Our target was a TrmB N-terminal domain-containing transcription regulator from Halalkalicoccus, and our binder was a nanobody.

The target sequence: MNEKKEYMSNAGRKPRVTDDELIDTIRQLTDTNENIVVTTPEITDELPIAQRSVYDRLIKLNDEERVQKKKVGARAIVWWVNADE

The starting nanobody: EVQLVESGGGLVQAGGSLRLSCAASGSIGIIAIMGWYRQAPGKQRVVVASIDDEGITNYSNSVKGRFTISRDNAKNTVYLQMNSLKPEDTAVYYCWLLNTYLRQYWGQGTQVTVSS

Here is the predicted structure of the unmutated complex.
């Protein structure tokens, strides 16, 4: 049993989560007055895909300049989107 | 205890300029990112600009070319130079920072009012 789940998709050929949905998740998590950046686990908690998949997608979106990232300290990466692309 | 103190807000005519400053004090640690956010009346707080510890900057599209963020690491201070101000820039401007332990801190805000 996976720790976090995929919402019953066994097909595997279509993404369960689009790039726009991933970006919207980041935007919603960073819309609060207290949370401007988010970590990969925090994003993963809101999505029906595995953390490795979230990370790989975030790297691709960062390469496309759609998501920003910053390495913080020795081990953490924080992600965000600009509010009005 | 950490404190962020903004200054430099005020009333200015459209086309004018203001320079905001934010000094961070207390047991703040090493700062990874500093930034400015604003909240216009009746709207959510949104990003204006950020700058990281390598000097990499990001700007919202509404302010690119008009605003410049900079930081002085020795003083733990971030600045926002605001040129060519428009009435749409009227908002409370908040300083924000993230340290290397992922703690986030906010200032109390400073009012910027741009009259036409």
């Amino acid at each position: 049993m996976n720790e976090k789940k995929e919402y019953m998709s066994n097909a595997g050929r279509k993404p369960r989560v689009t790039d726009d949905e991933l970006i919207d998740t980041i935007r919603q998590l960073t819309d609060t007055n207290e949370n401007i950046v988010v970590t990969t686990p925090e994003i993963t908690d809101e999505l029906p895909i595995a953390q490795r998949s979230v990370y790989d997608r975030l790297i691709k979106l960062n390469d496309e300049e759609r998501v920003q990232k910053k390495k913080v300290g020795a081990r953490a990466i924080v992600w965000w989107v600009n509010a009005d692309e | 205890e950490v404190q962020l103190v903004e200054s430099g807000g005020g009333l200015v005519q459209a086309g004018g300029s203001l320079r905001l400053s934010c000094a961070a004090s207390g047991s703040i640690g090493i700062i990874a990112i500093m930034g400015w956010y604003r909240q216009a009346p009746g709207k959510q707080r949104v990003v204006v600009a950020s700058i990281d510890d390598e000097g990499i900057t990001n700007y919202s599209n509404s302010v690119k070319g008009r605003f410049t963020i900079s930081r002085d690491n020795a003083k733990n201070t971030v600045y926002l130079q605001m040129n060519s101000l428009k009435p749409e820039d009227t908002a409370v401007y908040y300083c924000w920072l993230l340290n290397t332990y992922l703690r986030q801190y906010w200032g109390q805000g400073t009012q910027v009012t741009v009259s036409s």

Residues are numbered sequentially along each chain, without an antibody numbering scheme. Every structure and effect here was computed by a predictive model, and none was measured.

At the start, the nanobody's CDR1 lay on the target's strands, with A32 against target V72 and I33 against target K70 and W80. In CDR2, D52, D53 and E54 formed salt bridges to that same lysine. CDR3 laid W96, L98 and L102 across a hydrophobic patch of target I36, V37, V72, A76 and V78, while the framework reached target N33, I36 and N82 to D84. Each variant was compared with its parent, the best design up to that point.

## Variant 1: positions 59 and 104

Together, Y59S in CDR2 and Q104P in CDR3 were predicted to be beneficial. The tyrosine had only grazed target N82, whereas the serine hydrogen-bonded to it through the backbone. The proline gave up the glutamine's hydrogen bond to the backbone of target I36, and binder V47 gained contacts with target W80 and A83. Neither replacement could be credited alone, and both were carried forward.

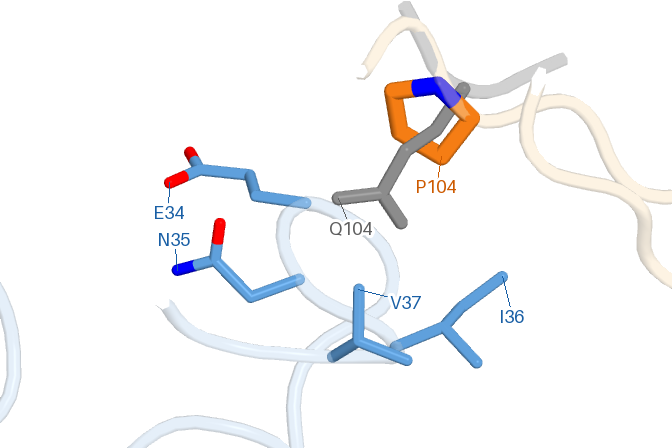
Q104P beside target E34, N35, I36 and V37, with the old side chain gray, the new one orange and target residues blue. Only one of the repeated predictions is pictured each time, with dashes for its possible hydrogen bonds; the text counts only contacts that most of the models share.

## Variant 2: position 56

I56D, in CDR2, was predicted to be neutral. Neither side chain held a steady contact with the target, which may explain why so different a chemistry mattered so little. The parent stayed.

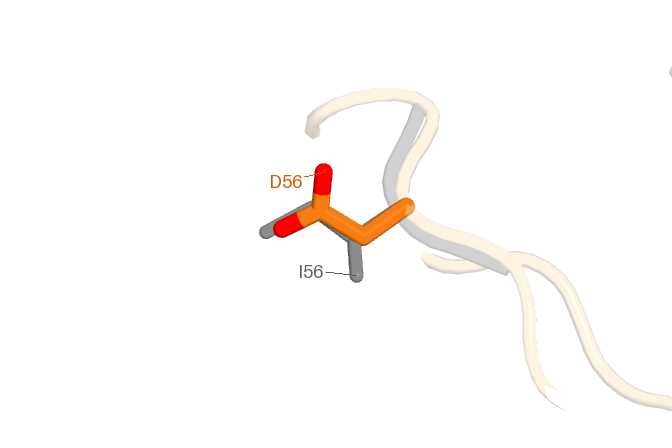
I56D, with no target residue close enough to draw.

## Variant 3: positions 33 and 53

The pair I33M and D53V came out behind in the prediction. Methionine still lay against target K70 and W80, but valine could not sustain the aspartate's salt bridge to K70. Binder W96 and L98 also lost hydrophobic contacts, so either replacement could have been responsible.

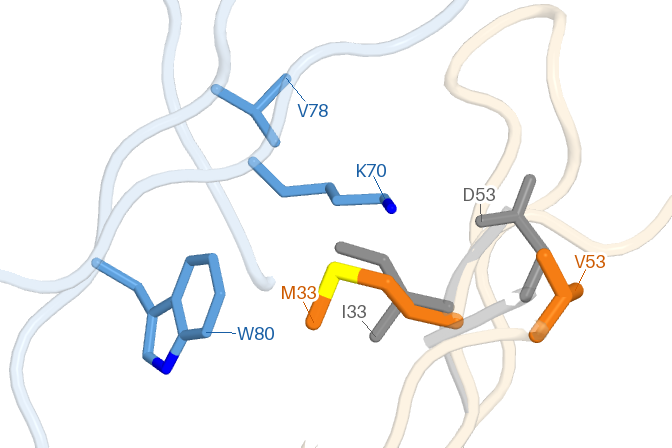
I33M and D53V with target K70, V78 and W80.

## Variant 4: positions 52 and 53

D52N with D53E was predicted to impair binding severely. The model could no longer place the nanobody with confidence. Both aspartates had paired with target K70, and removing one charge while lengthening the other side chain may have disturbed that arrangement.

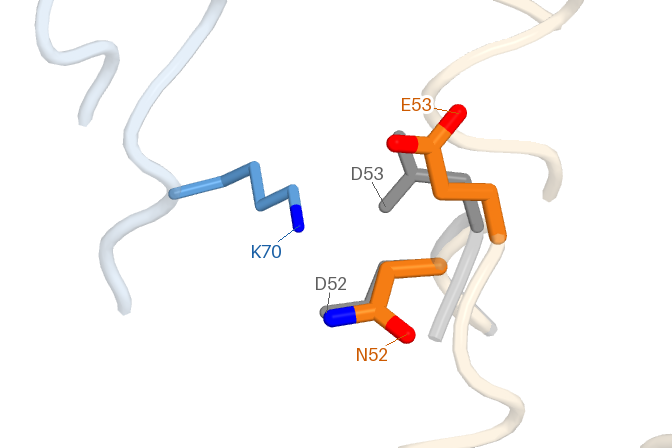
D52N and D53E laid onto the parent's pose, near target K70.

## Variant 5: position 96

W96F, in CDR3, was predicted to be deleterious. Tryptophan had covered target I36 and V37, while phenylalanine reached only I36. The larger ring was probably needed to span both.

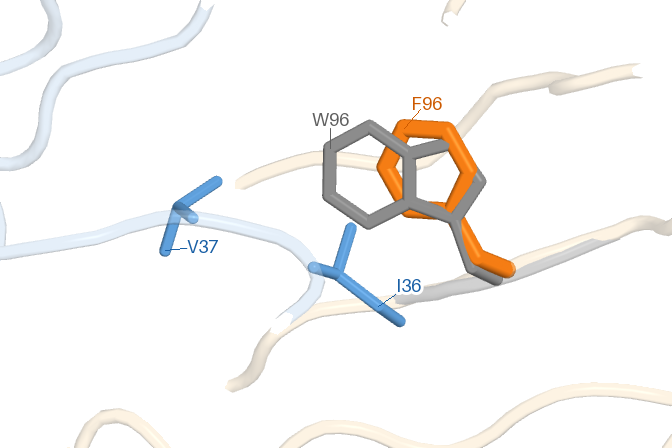
W96F with target I36 and V37.

## Variant 6: position 52

D52Y came out level with the parent in the prediction. The salt bridge to target K70 disappeared and the pose shifted, with the tyrosine now resting on target I36, V37 and W80 and making a backbone hydrogen bond to K70. These contacts may have offset the lost charge pair, but the parent was retained.

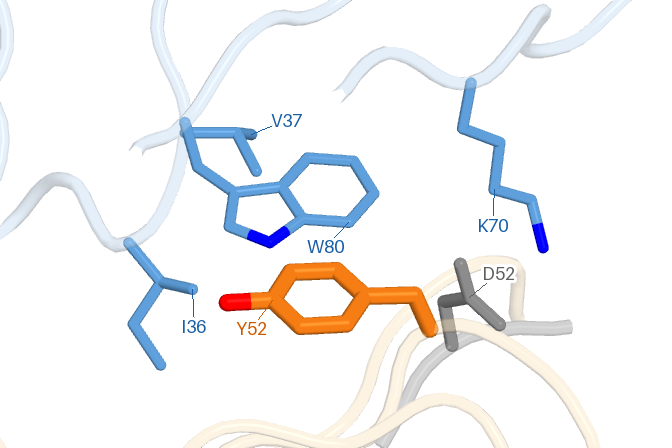
D52Y with target I36, V37, K70 and W80, the old binder laid onto the new pose.

## Variant 7: positions 33 and 102

Combining I33L with L102F was predicted to impair binding. Leucine at 33 kept target W80 but lost K70. Phenylalanine at 102 added target V78 to its contacts with V72 and A76, yet binder W96 came off target V37. This variant could not separate the two effects.

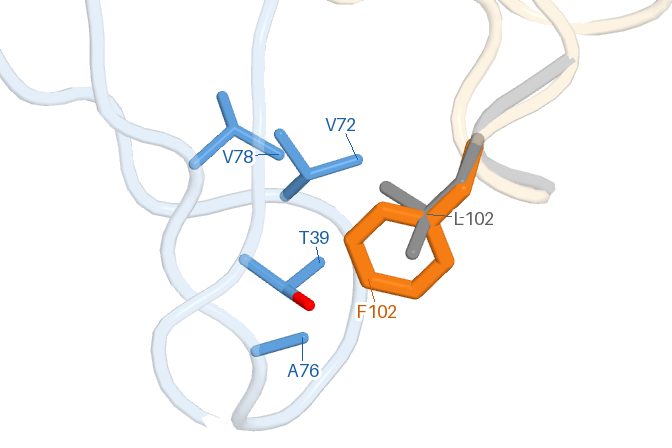
L102F with target T39, V72, A76 and V78.

## Variant 8: position 98

L98G, in CDR3, fell far behind in the prediction. Leucine had sat against target V37 and V78, and with glycine no reliable pose emerged. Removing the side chain probably left a hole in the hydrophobic interface and may also have loosened the loop.

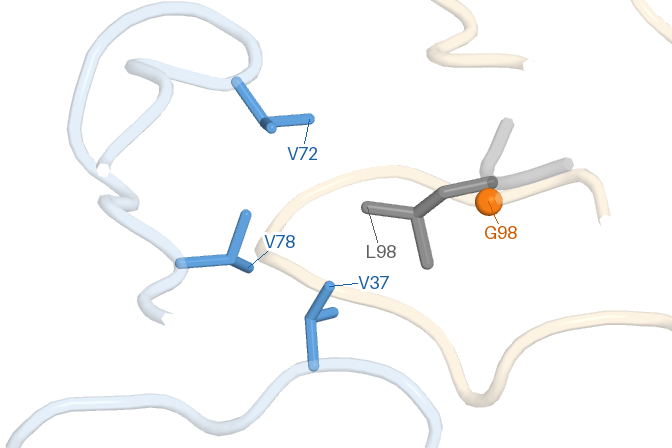
L98G laid onto the parent's pose, near target V37, V72 and V78.

## Variant 9: position 32

For A32V, in CDR1, the predicted effect was neutral. Valine leaned on target V72 just as alanine had, and its extra bulk found no new partner. Alanine stayed.

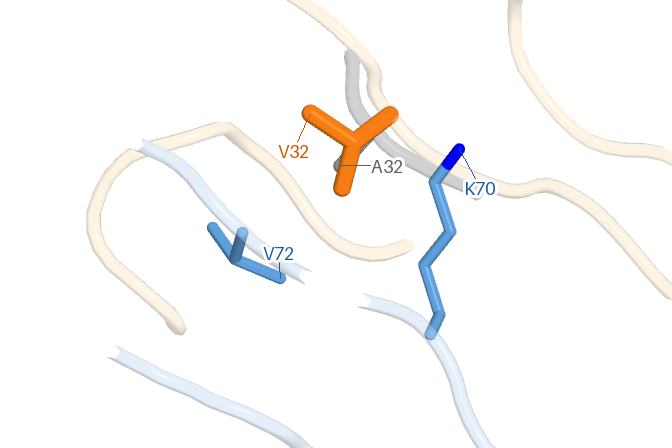
A32V with target K70 and V72.

## Variant 10: position 105

Y105D, in CDR3, left predicted binding about the same. Tyrosine had merely brushed target I36, and aspartate made no lasting contact, so there was apparently little to lose. The parent was unchanged.

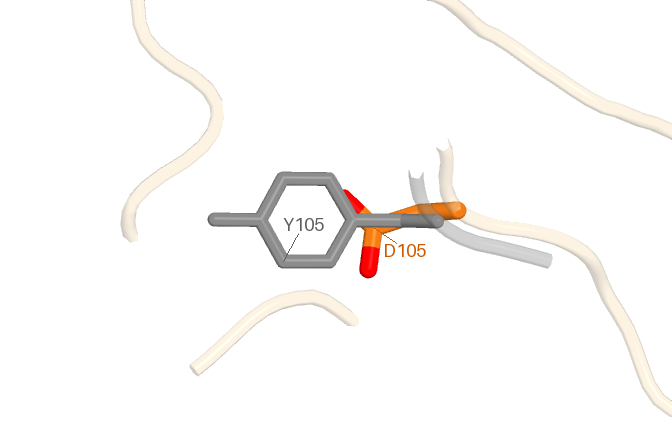
Y105D, with no target residue within drawing range.

## Variant 11: positions 100 and 102

T100Y and L102W, both in CDR3, were jointly predicted to be deleterious. Threonine had hardly reached target V72, whereas tyrosine settled against target G73. Tryptophan kept the leucine's partners, target V72 and A76. The contacts did not explain the decline.

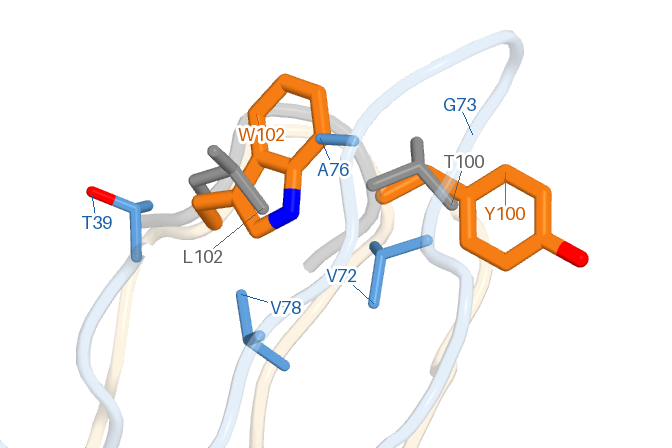
T100Y and L102W with target T39, V72, G73, A76 and V78.

## Variant 12: positions 33 and 56

I33L paired with I56D was predicted to improve binding. Leucine again kept target W80 and lost K70, and position 56 remained away from the target. Elsewhere, binder R45 gained a hydrogen bond to the backbone of target N33, and binder N58 gained one to target N82.

Because I56D alone had been neutral, I33L was the likelier contributor, though it was never tested alone. That also cast suspicion on L102F in variant 7. Both I33L and I56D entered the parent.

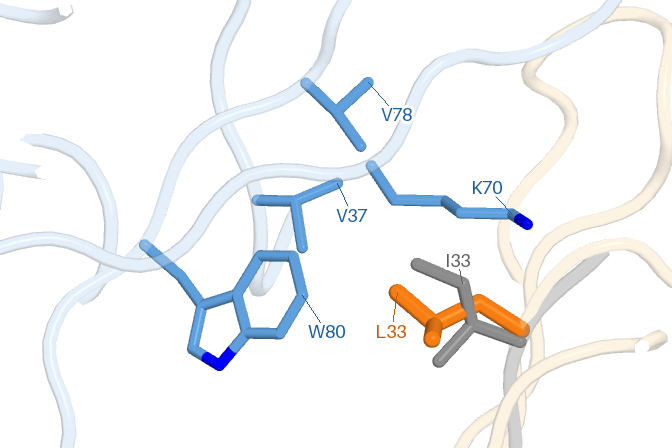
I33L with target V37, K70, V78 and W80.

## Variant 13: position 50

S50A, in CDR2, came out ahead in the prediction. Serine had made only glancing contact with target W80, while alanine packed against it, plausibly because a methyl group suits an aromatic surface better than a hydroxyl does. Binder L33 switched from target W80 to K70, and binder N58 hydrogen-bonded to that lysine. Binder Q44 also gained target R27, although binder R45 lost hydrogen bonds. This variant became the parent.

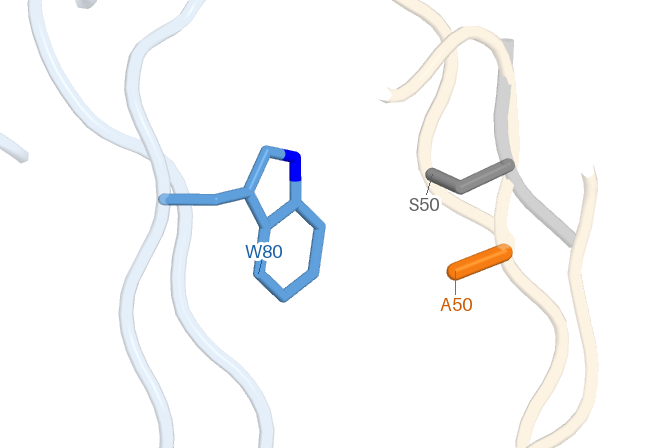
S50A with target W80.

## Variant 14: position 32

On this parent, A32V was predicted to be deleterious. Valine pressed on target V72, which alanine had by now only skimmed, but binder L33 and N58 both lost target K70. Since the same replacement had been neutral earlier, its cost seemed to depend on the surrounding arrangement.

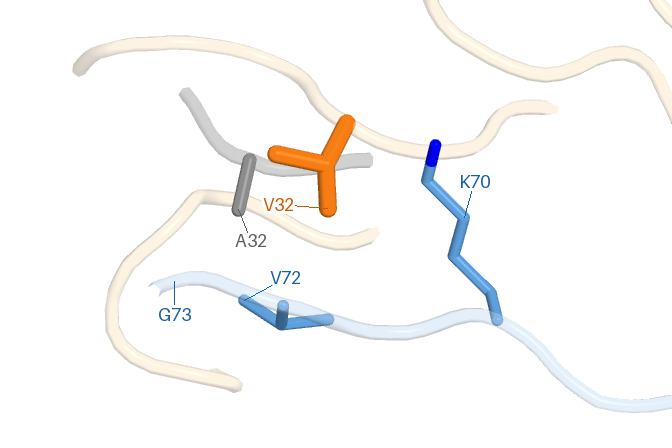
A32V with target K70, V72 and G73.

## Variant 15: positions 52 and 59

The prediction put D52M with S59K behind the parent. Methionine lay against target K70 and W80 but could form no salt bridge, and lysine lost the serine's backbone hydrogen bond to target Q68. The pose shifted, and binder N58 also let go of target K70. Those polar losses may have mattered, though neither replacement was isolated.

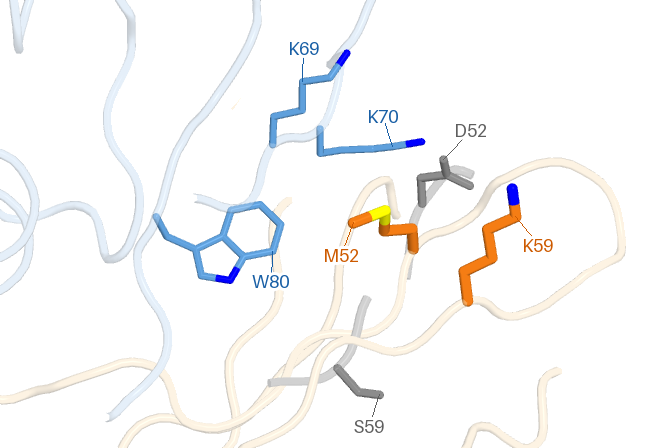
D52M and S59K with target K69, K70 and W80.

## Variant 16: positions 32 and 33

A32V together with L33I was predicted to impair binding. Valine packed on target V72, isoleucine added target W80 alongside K70, and binder D53 regained its salt bridge to K70. However, binder N58 lost that lysine and binder Q44 lost target R27. A32V had already been unfavorable alone on this parent, so the role of L33I remained open.

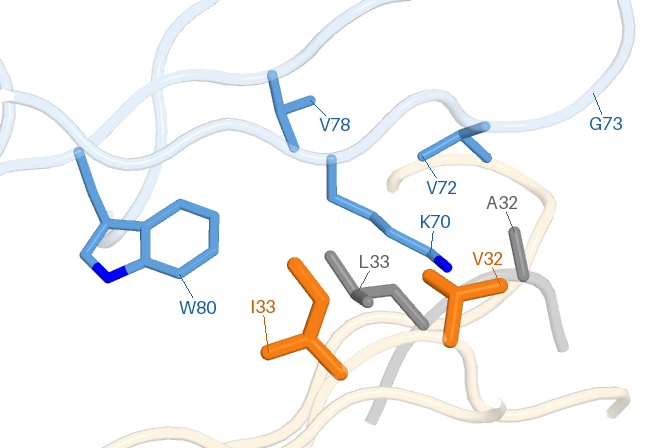
A32V and L33I with target K70, V72, G73, V78 and W80.

## The overall picture

The best design was variant 13, carrying I33L, S50A, I56D, Y59S and Q104P. It came out far ahead of the start in the prediction, with a moderately confident interface.

Its sequence: EVQLVESGGGLVQAGGSLRLSCAASGSIGIIALMGWYRQAPGKQRVVVAAIDDEGDTNSSNSVKGRFTISRDNAKNTVYLQMNSLKPEDTAVYYCWLLNTYLRPYWGQGTQVTVSS

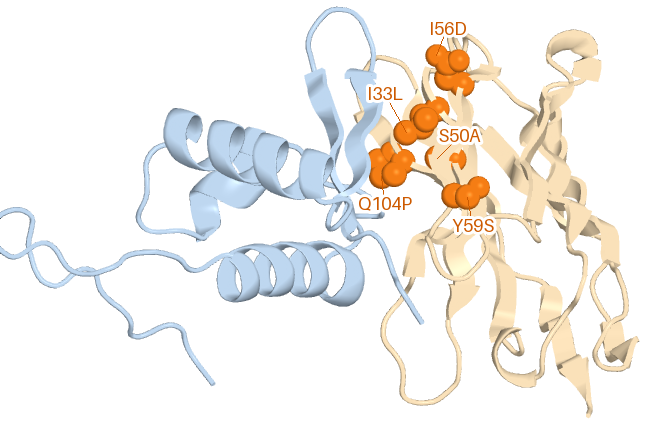
The final complex, with the target pale blue, the binder pale orange and side chains that differ from the start as orange spheres.

So what did this target want? The predictions favored hydrophobic cover from CDR3: a large ring at binder 96 over target I36 and V37, leucine at 98 against target V37 and V78, and leucine at 102 against target V72 and A76. They also favored a small nonpolar alanine at binder 50 against target W80. Around target K70, the preferred arrangement combined packing from binder L33, a salt bridge from D52 and a hydrogen bond from N58, although tyrosine at 52 was tolerated in a shifted pose. Binder S59 and P104 were favored as a pair, and the framework extended the interface to target R27, D31 and N82 to E85.

The predictions argued against shrinking binder 96 or 98, or enlarging 32 in the final setting. Aromatics at 102 and changes at 53 also fared poorly, though only in combination with other replacements. Positions 56 and 105 accepted aspartate with little predicted effect.